# Refining a nanobody against bacterial cytidylate kinase

Target, cytidylate kinase: MNKNEKFVITINREVGSGGRTVGRKLAEKLGVKYCDKSVINGLTQRFGLSVEKIEEIKAQKKTWWNEITTYYNTLVNSASLPMEAEVKLDNASLFETEKRILLELAEQTSCVVAGRTGFMVFRDHPNRINVFIQASTAHRIQRIMRRQNVNEQEARNIIAQLDASRETYIKKFEDTSRYDTRNYQLVISMDGLTEDDAVDIILDYINRTSK

Starting nanobody (VHH): QVQLVESGGALVQPGGSLRLSCAASGFIRRIETMRWYRQAPGKEREWVAAIIILEDAMTYEDSVKGRFTISRDDARNTVYLQMNSLKPEDTAVYYCAALELPLDDSEINGAQELHWGQGTQVTVSS

The site is largely helical and rich in arginine. The binder's CDR1 loop meets target Arg147 and Gln148, while CDR2 reaches target Arg13, Arg20 and Arg116 and lies against Ile158, Gln161 and Leu162. CDR3 makes a hydrogen bond to target Asn149. Residues are numbered sequentially along each chain, not by an antibody scheme.

All structures and effects described here come from computation, and none from experiment. Each mutant is built on the running best and compared with it.

## 1. L101A/L103P

In the binder's CDR3, Leu101 only grazes target Arg147, and Leu103 has no lasting contact. What happens when they become alanine and proline?

Prediction: Predicted affinity rises sharply, and this mutant becomes the running best. Neither new residue holds on to the target, but the binder shifts position. Proline restricts the backbone and may favor a useful loop shape, although the two replacements are not separated here.

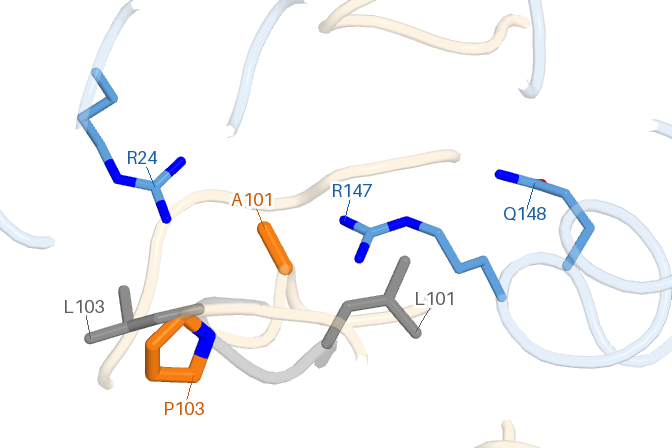
L101A/L103P near target Arg24, Arg147 and Gln148, with old side chains in gray, new ones in orange and target residues in blue. Only one of the repeated predictions is pictured each time, with dashes for its possible hydrogen bonds; only those that persist from model to model count as bonds in the text.

## 2. R35W/D105S

Binder Arg35 in CDR1 hydrogen-bonds to both the backbone and side chain of target Gln148, and binder Asp105 in CDR3 forms a salt bridge with target Arg147. How do tryptophan and serine fare in their places?

Prediction: The pair is computed to be strongly unfavorable, and no reliable binding position emerges. Tryptophan cannot reproduce arginine's array of hydrogen-bond donors, and serine has no charge. Either loss could be responsible.

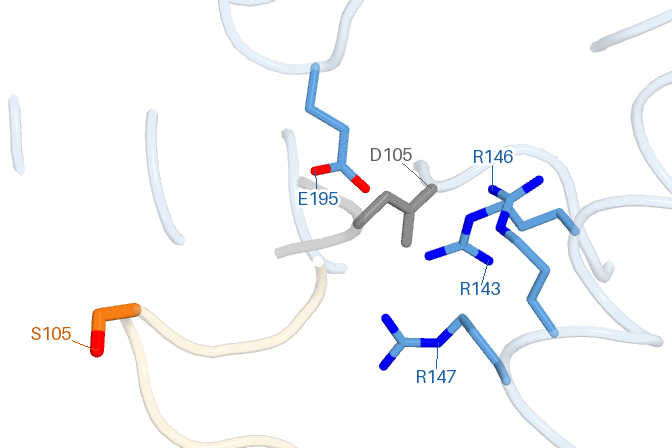
D105S, overlaid on the earlier design's pose, with target Arg143, Arg146, Arg147 and Glu195.

## 3. F27R/T59N

Binder Phe27 in CDR1 makes no consistent contact, while binder Thr59 in CDR2 rests against target Ile158, Gln161 and Leu162. What do arginine and asparagine do here?

Prediction: Predicted binding is greatly reduced, and the binder's placement becomes uncertain. Asparagine lacks threonine's methyl group and may suit this partly nonpolar patch poorly. Removing the aromatic ring at 27 could also disturb the fold of CDR1.

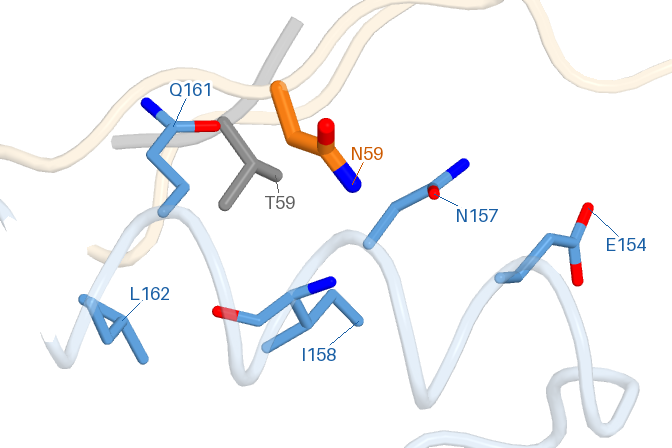
T59N beside target Ile158, Gln161 and Leu162.

## 4. R29L/E55D

Binder Arg29 in CDR1 brushes target Ala79. Binder Glu55 in CDR2 forms salt bridges with target Arg13, Arg20 and Arg166, and its backbone hydrogen-bonds to Arg166. What follows from leucine at 29 and a shorter acid at 55?

Prediction: Predicted affinity falls steeply, leaving no dependable model of the complex. Aspartate keeps the charge but is one methylene shorter, so it may not reach the arginine cluster. A contribution from R29L cannot be excluded.

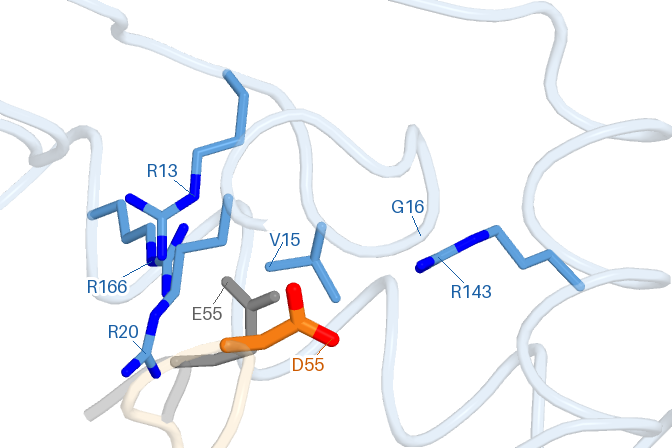
E55D among target Arg13, Arg20, Arg143 and Arg166.

## 5. I28L/E55R

Binder Ile28 in CDR1 lightly touches target Ala79, and binder Glu55 pairs with the same three target arginines. What is the effect of leucine at 28 with a reversed charge at 55?

Prediction: This mutant is computed to be highly unfavorable and cannot be placed with confidence. Repulsion between the new arginine and those of the target is a likely cause, though I28L is not tested alone.

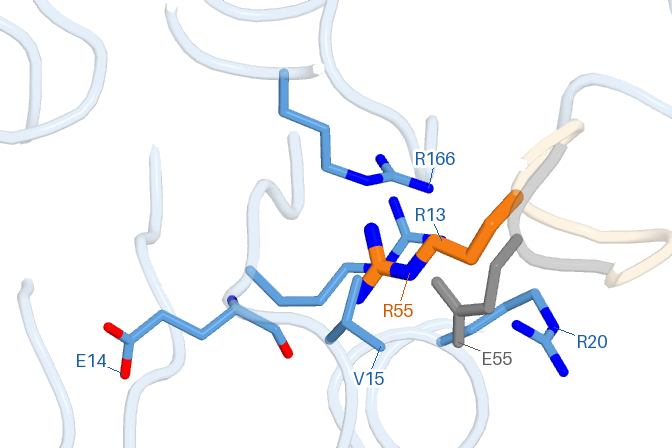
E55R, superimposed on the earlier design's pose, with target Arg13, Arg20 and Arg166.

## 6. T33L/T59S

Binder Thr33 in CDR1 hydrogen-bonds to target Gln148, and binder Thr59 lies on target Ile158, Gln161 and Leu162. How does the interface respond to leucine and serine?

Prediction: Predicted binding is much reduced, and the new contacts cannot be trusted. Leucine removes a hydroxyl and adds bulk, while serine gives up a methyl group. Both mutants so far at 59 lose that methyl, which suggests it matters, but each carries a second replacement.

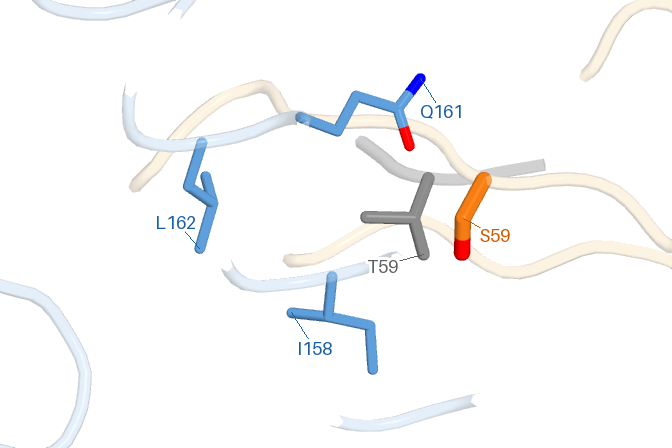
T59S with target Ile158, Gln161 and Leu162.

## 7. F27Y/D105K

Binder Phe27 has no regular partner on the target, whereas binder Asp105 pairs with target Arg147. What comes of tyrosine at 27 and lysine at 105?

Prediction: Predicted affinity falls a long way. The binder moves, its Tyr27 meets target Ala79, and its Ile108 backbone bonds to target Arg146. However, Lys105 finds no partner, and binder Ile52 leaves target Gln148. Trading a salt bridge for a positive charge near an arginine-rich surface probably outweighs the gains.

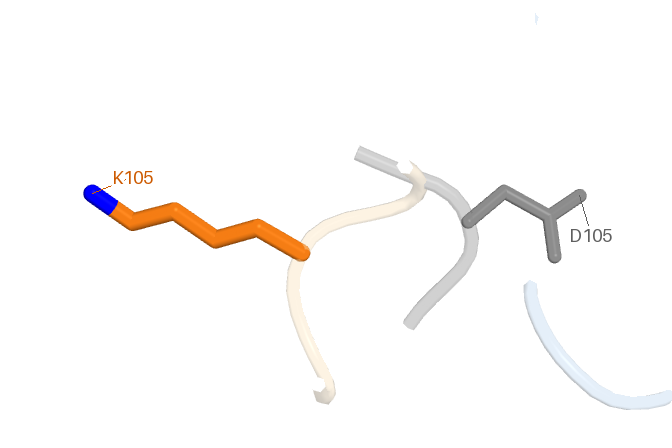
D105K, with the old binder laid onto the new pose and no target residue near enough to draw.

## 8. E32D/D56E

Binder Glu32 in CDR1 lies against target Arg147, forms a salt bridge with it and hydrogen-bonds to target Gln148. Binder Asp56 in CDR2 touches target Lys37 and pairs with target Arg116. What if the two acids exchange lengths?

Prediction: The exchange is computed to be unfavorable. In a shifted pose, Glu56 keeps its partners and adds packing against target Arg116, and binder Arg35 settles against target Gln148. Asp32 still bonds to Gln148 but loses target Arg147, so its shorter reach is the likelier cost.

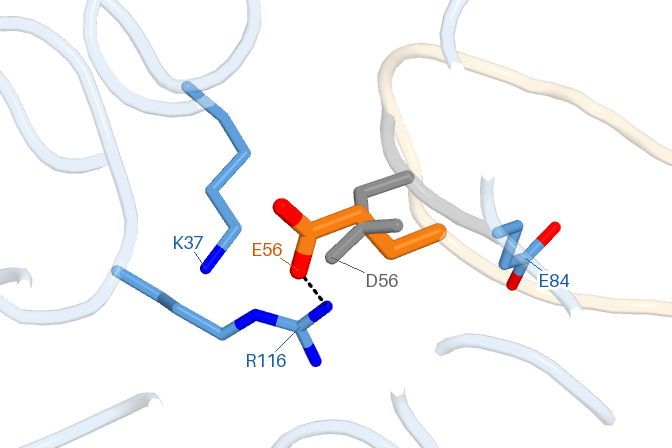
D56E near target Lys37, Glu84 and Arg116.

## 9. I52W

Binder Ile52 in CDR2 sits against target Gln148. What does a large aromatic side chain do in this position?

Prediction: Predicted binding is improved, and I52W joins L101A/L103P in the running best. Trp52 spans target Gln148, Ile158 and Leu162, and covering more nonpolar surface plausibly explains the gain.

As the pose adjusts, binder Glu55 loses its salt bridge to target Arg166, but touches target Leu162 and bonds through its backbone to target Arg116. Binder Thr33 and Ala57 lose their contacts with target Gln148 and Leu162, respectively. One replacement can thus rearrange several neighbors.

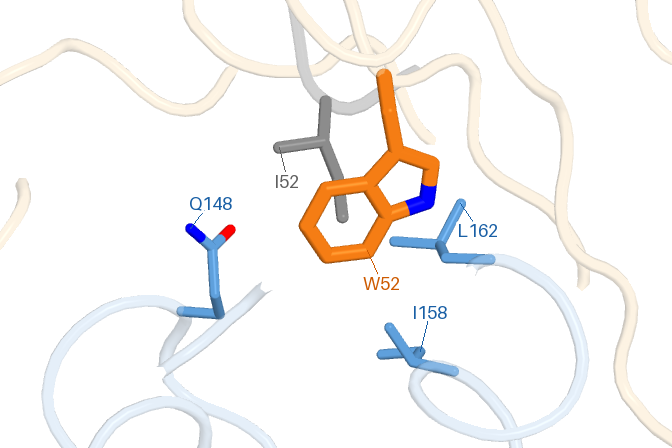
I52W with target Gln148, Ile158 and Leu162.

## 10. A101L

Binder Ala101 makes no stable contact with the target. What happens when the original leucine returns?

Prediction: Predicted binding is essentially unchanged, so the running best keeps alanine. Leu101 skims target Arg20 and Arg147, binder Glu55 regains target Arg166, and binder Lys65 meets target Gln161, all without clear benefit. This hints that L103P mattered more in mutant 1, although the background now differs.

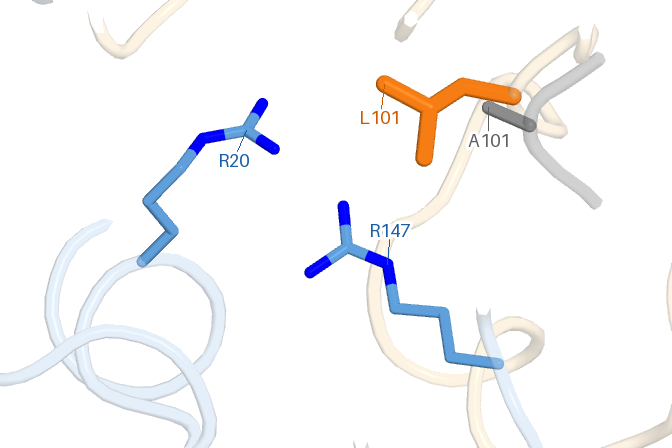
A101L near target Arg20 and Arg147.

## 11. R29P/E113N

Binder Arg29 has only glancing contact with target Ser78 and Ala79, and binder Glu113 in CDR3 has none that persists. How do proline and asparagine compare?

Prediction: Predicted affinity stays about level, and the pair is not kept. Neither new residue engages the target. Binder Ile28 and Asn77 now touch target Met83, and binder Arg35 presses on target Gln148, while binder Glu55 leaves target Leu162. These changes appear to be minor or to cancel.

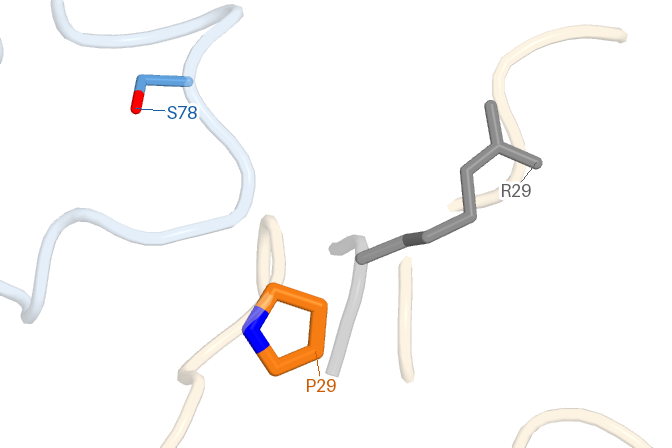
R29P beside target Ser78.

## 12. W52F/Q112D

Binder Trp52 covers target Gln148, Ile158 and Leu162, and binder Gln112 in CDR3 leans on target Arg147. What results from a smaller ring at 52 and an acid at 112?

Prediction: Predicted affinity falls markedly. Phe52 keeps the same three partners, but Asp112 hardly reaches Arg147, and the binder shifts. Binder Arg35 trades its bond to the backbone of target Gln148 for packing, and binder Leu54 and Glu55 lose their packing against target Arg20 and Leu162, respectively.

New contacts from binder Tyr37 to target Gln148 and binder Trp47 to target Val150 apparently do not compensate. Either replacement could drive the rearrangement.

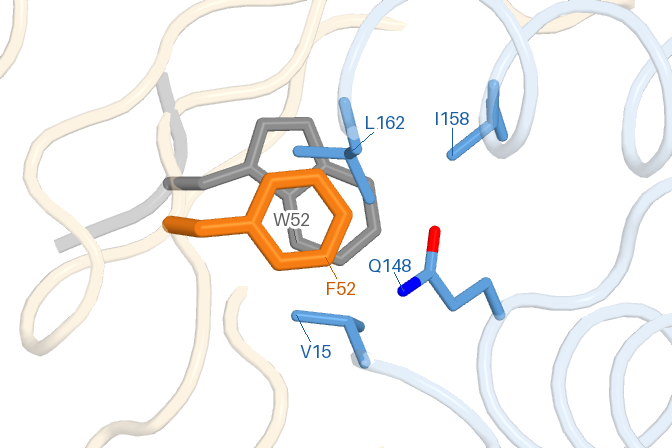
W52F with target Val15, Gln148, Ile158 and Leu162.

## 13. A101L/E113N

Neither binder Ala101 nor binder Glu113 is in sustained contact with the target. What happens when the replacements tried there in mutants 10 and 11 are combined?

Prediction: The combination is computed to be favorable and becomes the running best. Leu101 just reaches target Arg20, and Asn113 has no regular partner, so their own contacts do not explain the gain.

Elsewhere, binder Arg30 hydrogen-bonds to target Ser38, binder Glu55 recovers its salt bridge with target Arg166, and the backbone of binder Asp105 bonds to target Arg147. The pair may act indirectly, through the shape of CDR3.

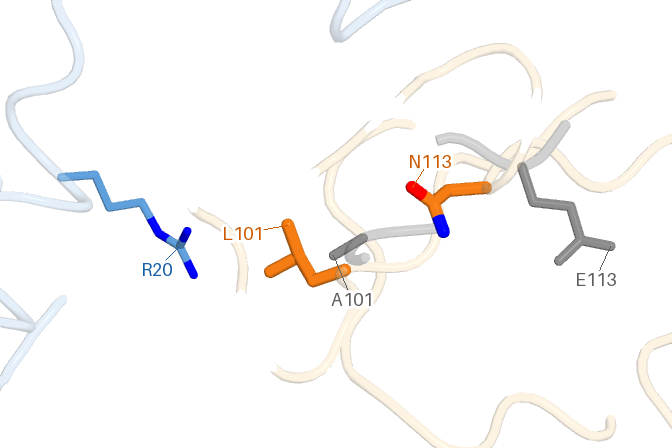
A101L/E113N with target Arg20.

## 14. R29G

Binder Arg29 now shares a backbone-to-backbone hydrogen bond with target Ala79. What does removing its side chain do?

Prediction: Predicted binding is about the same, and the running best retains arginine. Gly29 keeps only faint contact with Ala79, and binder Leu114 parts from target Asn149. Together with mutant 11, this suggests that the side chain at 29 contributes little, and it points toward E55D as the main problem in mutant 4.

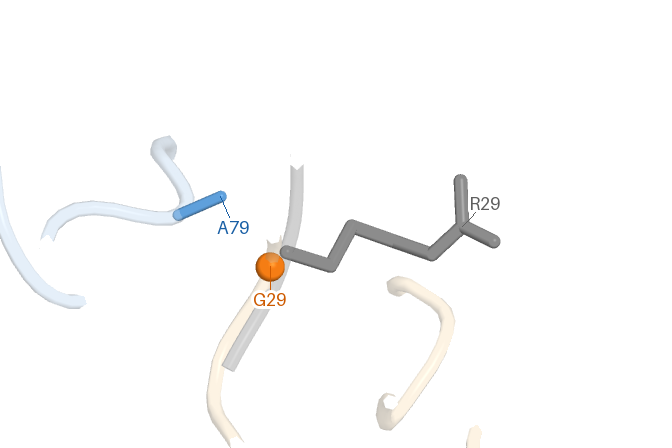
R29G next to target Ala79.

## 15. E55A/T59L

Binder Glu55 forms salt bridges with target Arg13 and Arg166 and bonds through its backbone to target Arg116. Binder Thr59 contacts target Gln161 and Leu162. How do two nonpolar side chains perform here?

Prediction: Predicted binding is severely reduced, with no credible pose, and the running best stands. Alanine cannot form the salt bridges, and leucine may be too bulky for threonine's place. Their separate effects are unknown.

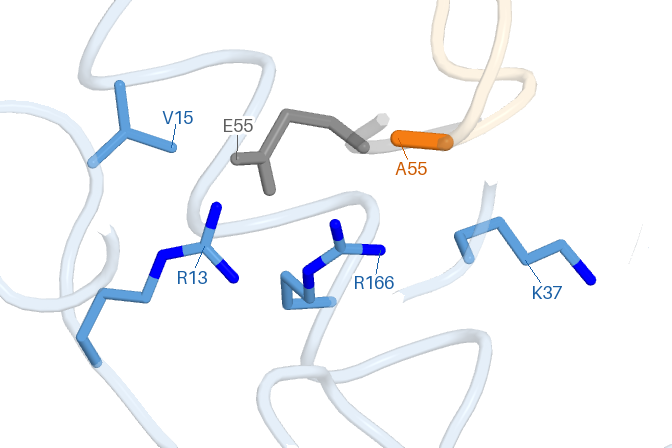
E55A, placed on the earlier design's pose, with target Arg13, Val15, Lys37 and Arg166.

## The overall best

Mutant 13 is the overall best: QVQLVESGGALVQPGGSLRLSCAASGFIRRIETMRWYRQAPGKEREWVAAIWILEDAMTYEDSVKGRFTISRDDARNTVYLQMNSLKPEDTAVYYCAALELPPDDSEINGAQNLHWGQGTQVTVSS

It differs from the start by I52W/L103P/E113N, since position 101 has returned to leucine. Its predicted affinity is far above that of the starting design, and confidence in its modelled interface is moderate.

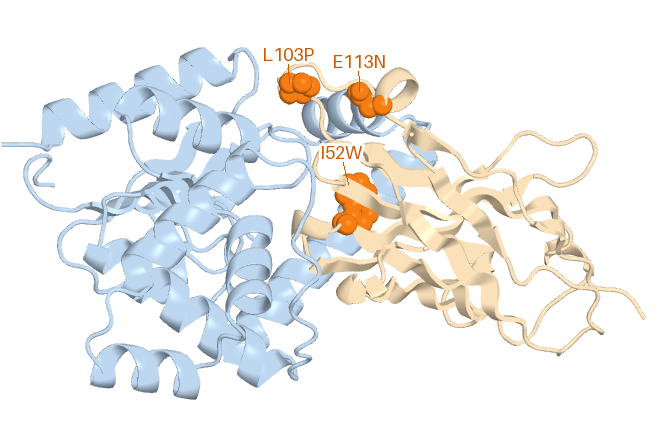
The whole final complex, with the target in pale blue, the binder in pale orange and the side chains that differ from the start as orange spheres.

## What this target wants from a binder

The predictions favor acids facing the target's arginines. In the final model, binder Glu55 pairs with target Arg13 and Arg166, binder Asp56 with target Arg116, binder Asp104 with target Arg24, and binder Asp105 with target Arg20 and Arg24. Reach seems to matter as well as charge, with glutamate preferred at binder positions 32 and 55.

They also favor tryptophan at binder position 52, across target Gln148, Ile158 and Leu162, the only gain traced to a single replacement. Around it, binder Glu32 and Arg35 supply hydrogen bonds to target Gln148, and the compact binder Thr59 fits against target Gln161 and Leu162. In CDR3, Pro103 and the combination of Leu101 with Asn113 accompany improved predicted binding despite little direct contact. Binder position 29 appears tolerant.

The predictions argue against shortening, removing or reversing the acid at binder position 55, giving up Asp105 or Arg35, replacing Thr59, or shrinking Trp52. Each of these cautions rests on double mutants, so the share of any one position remains an inference.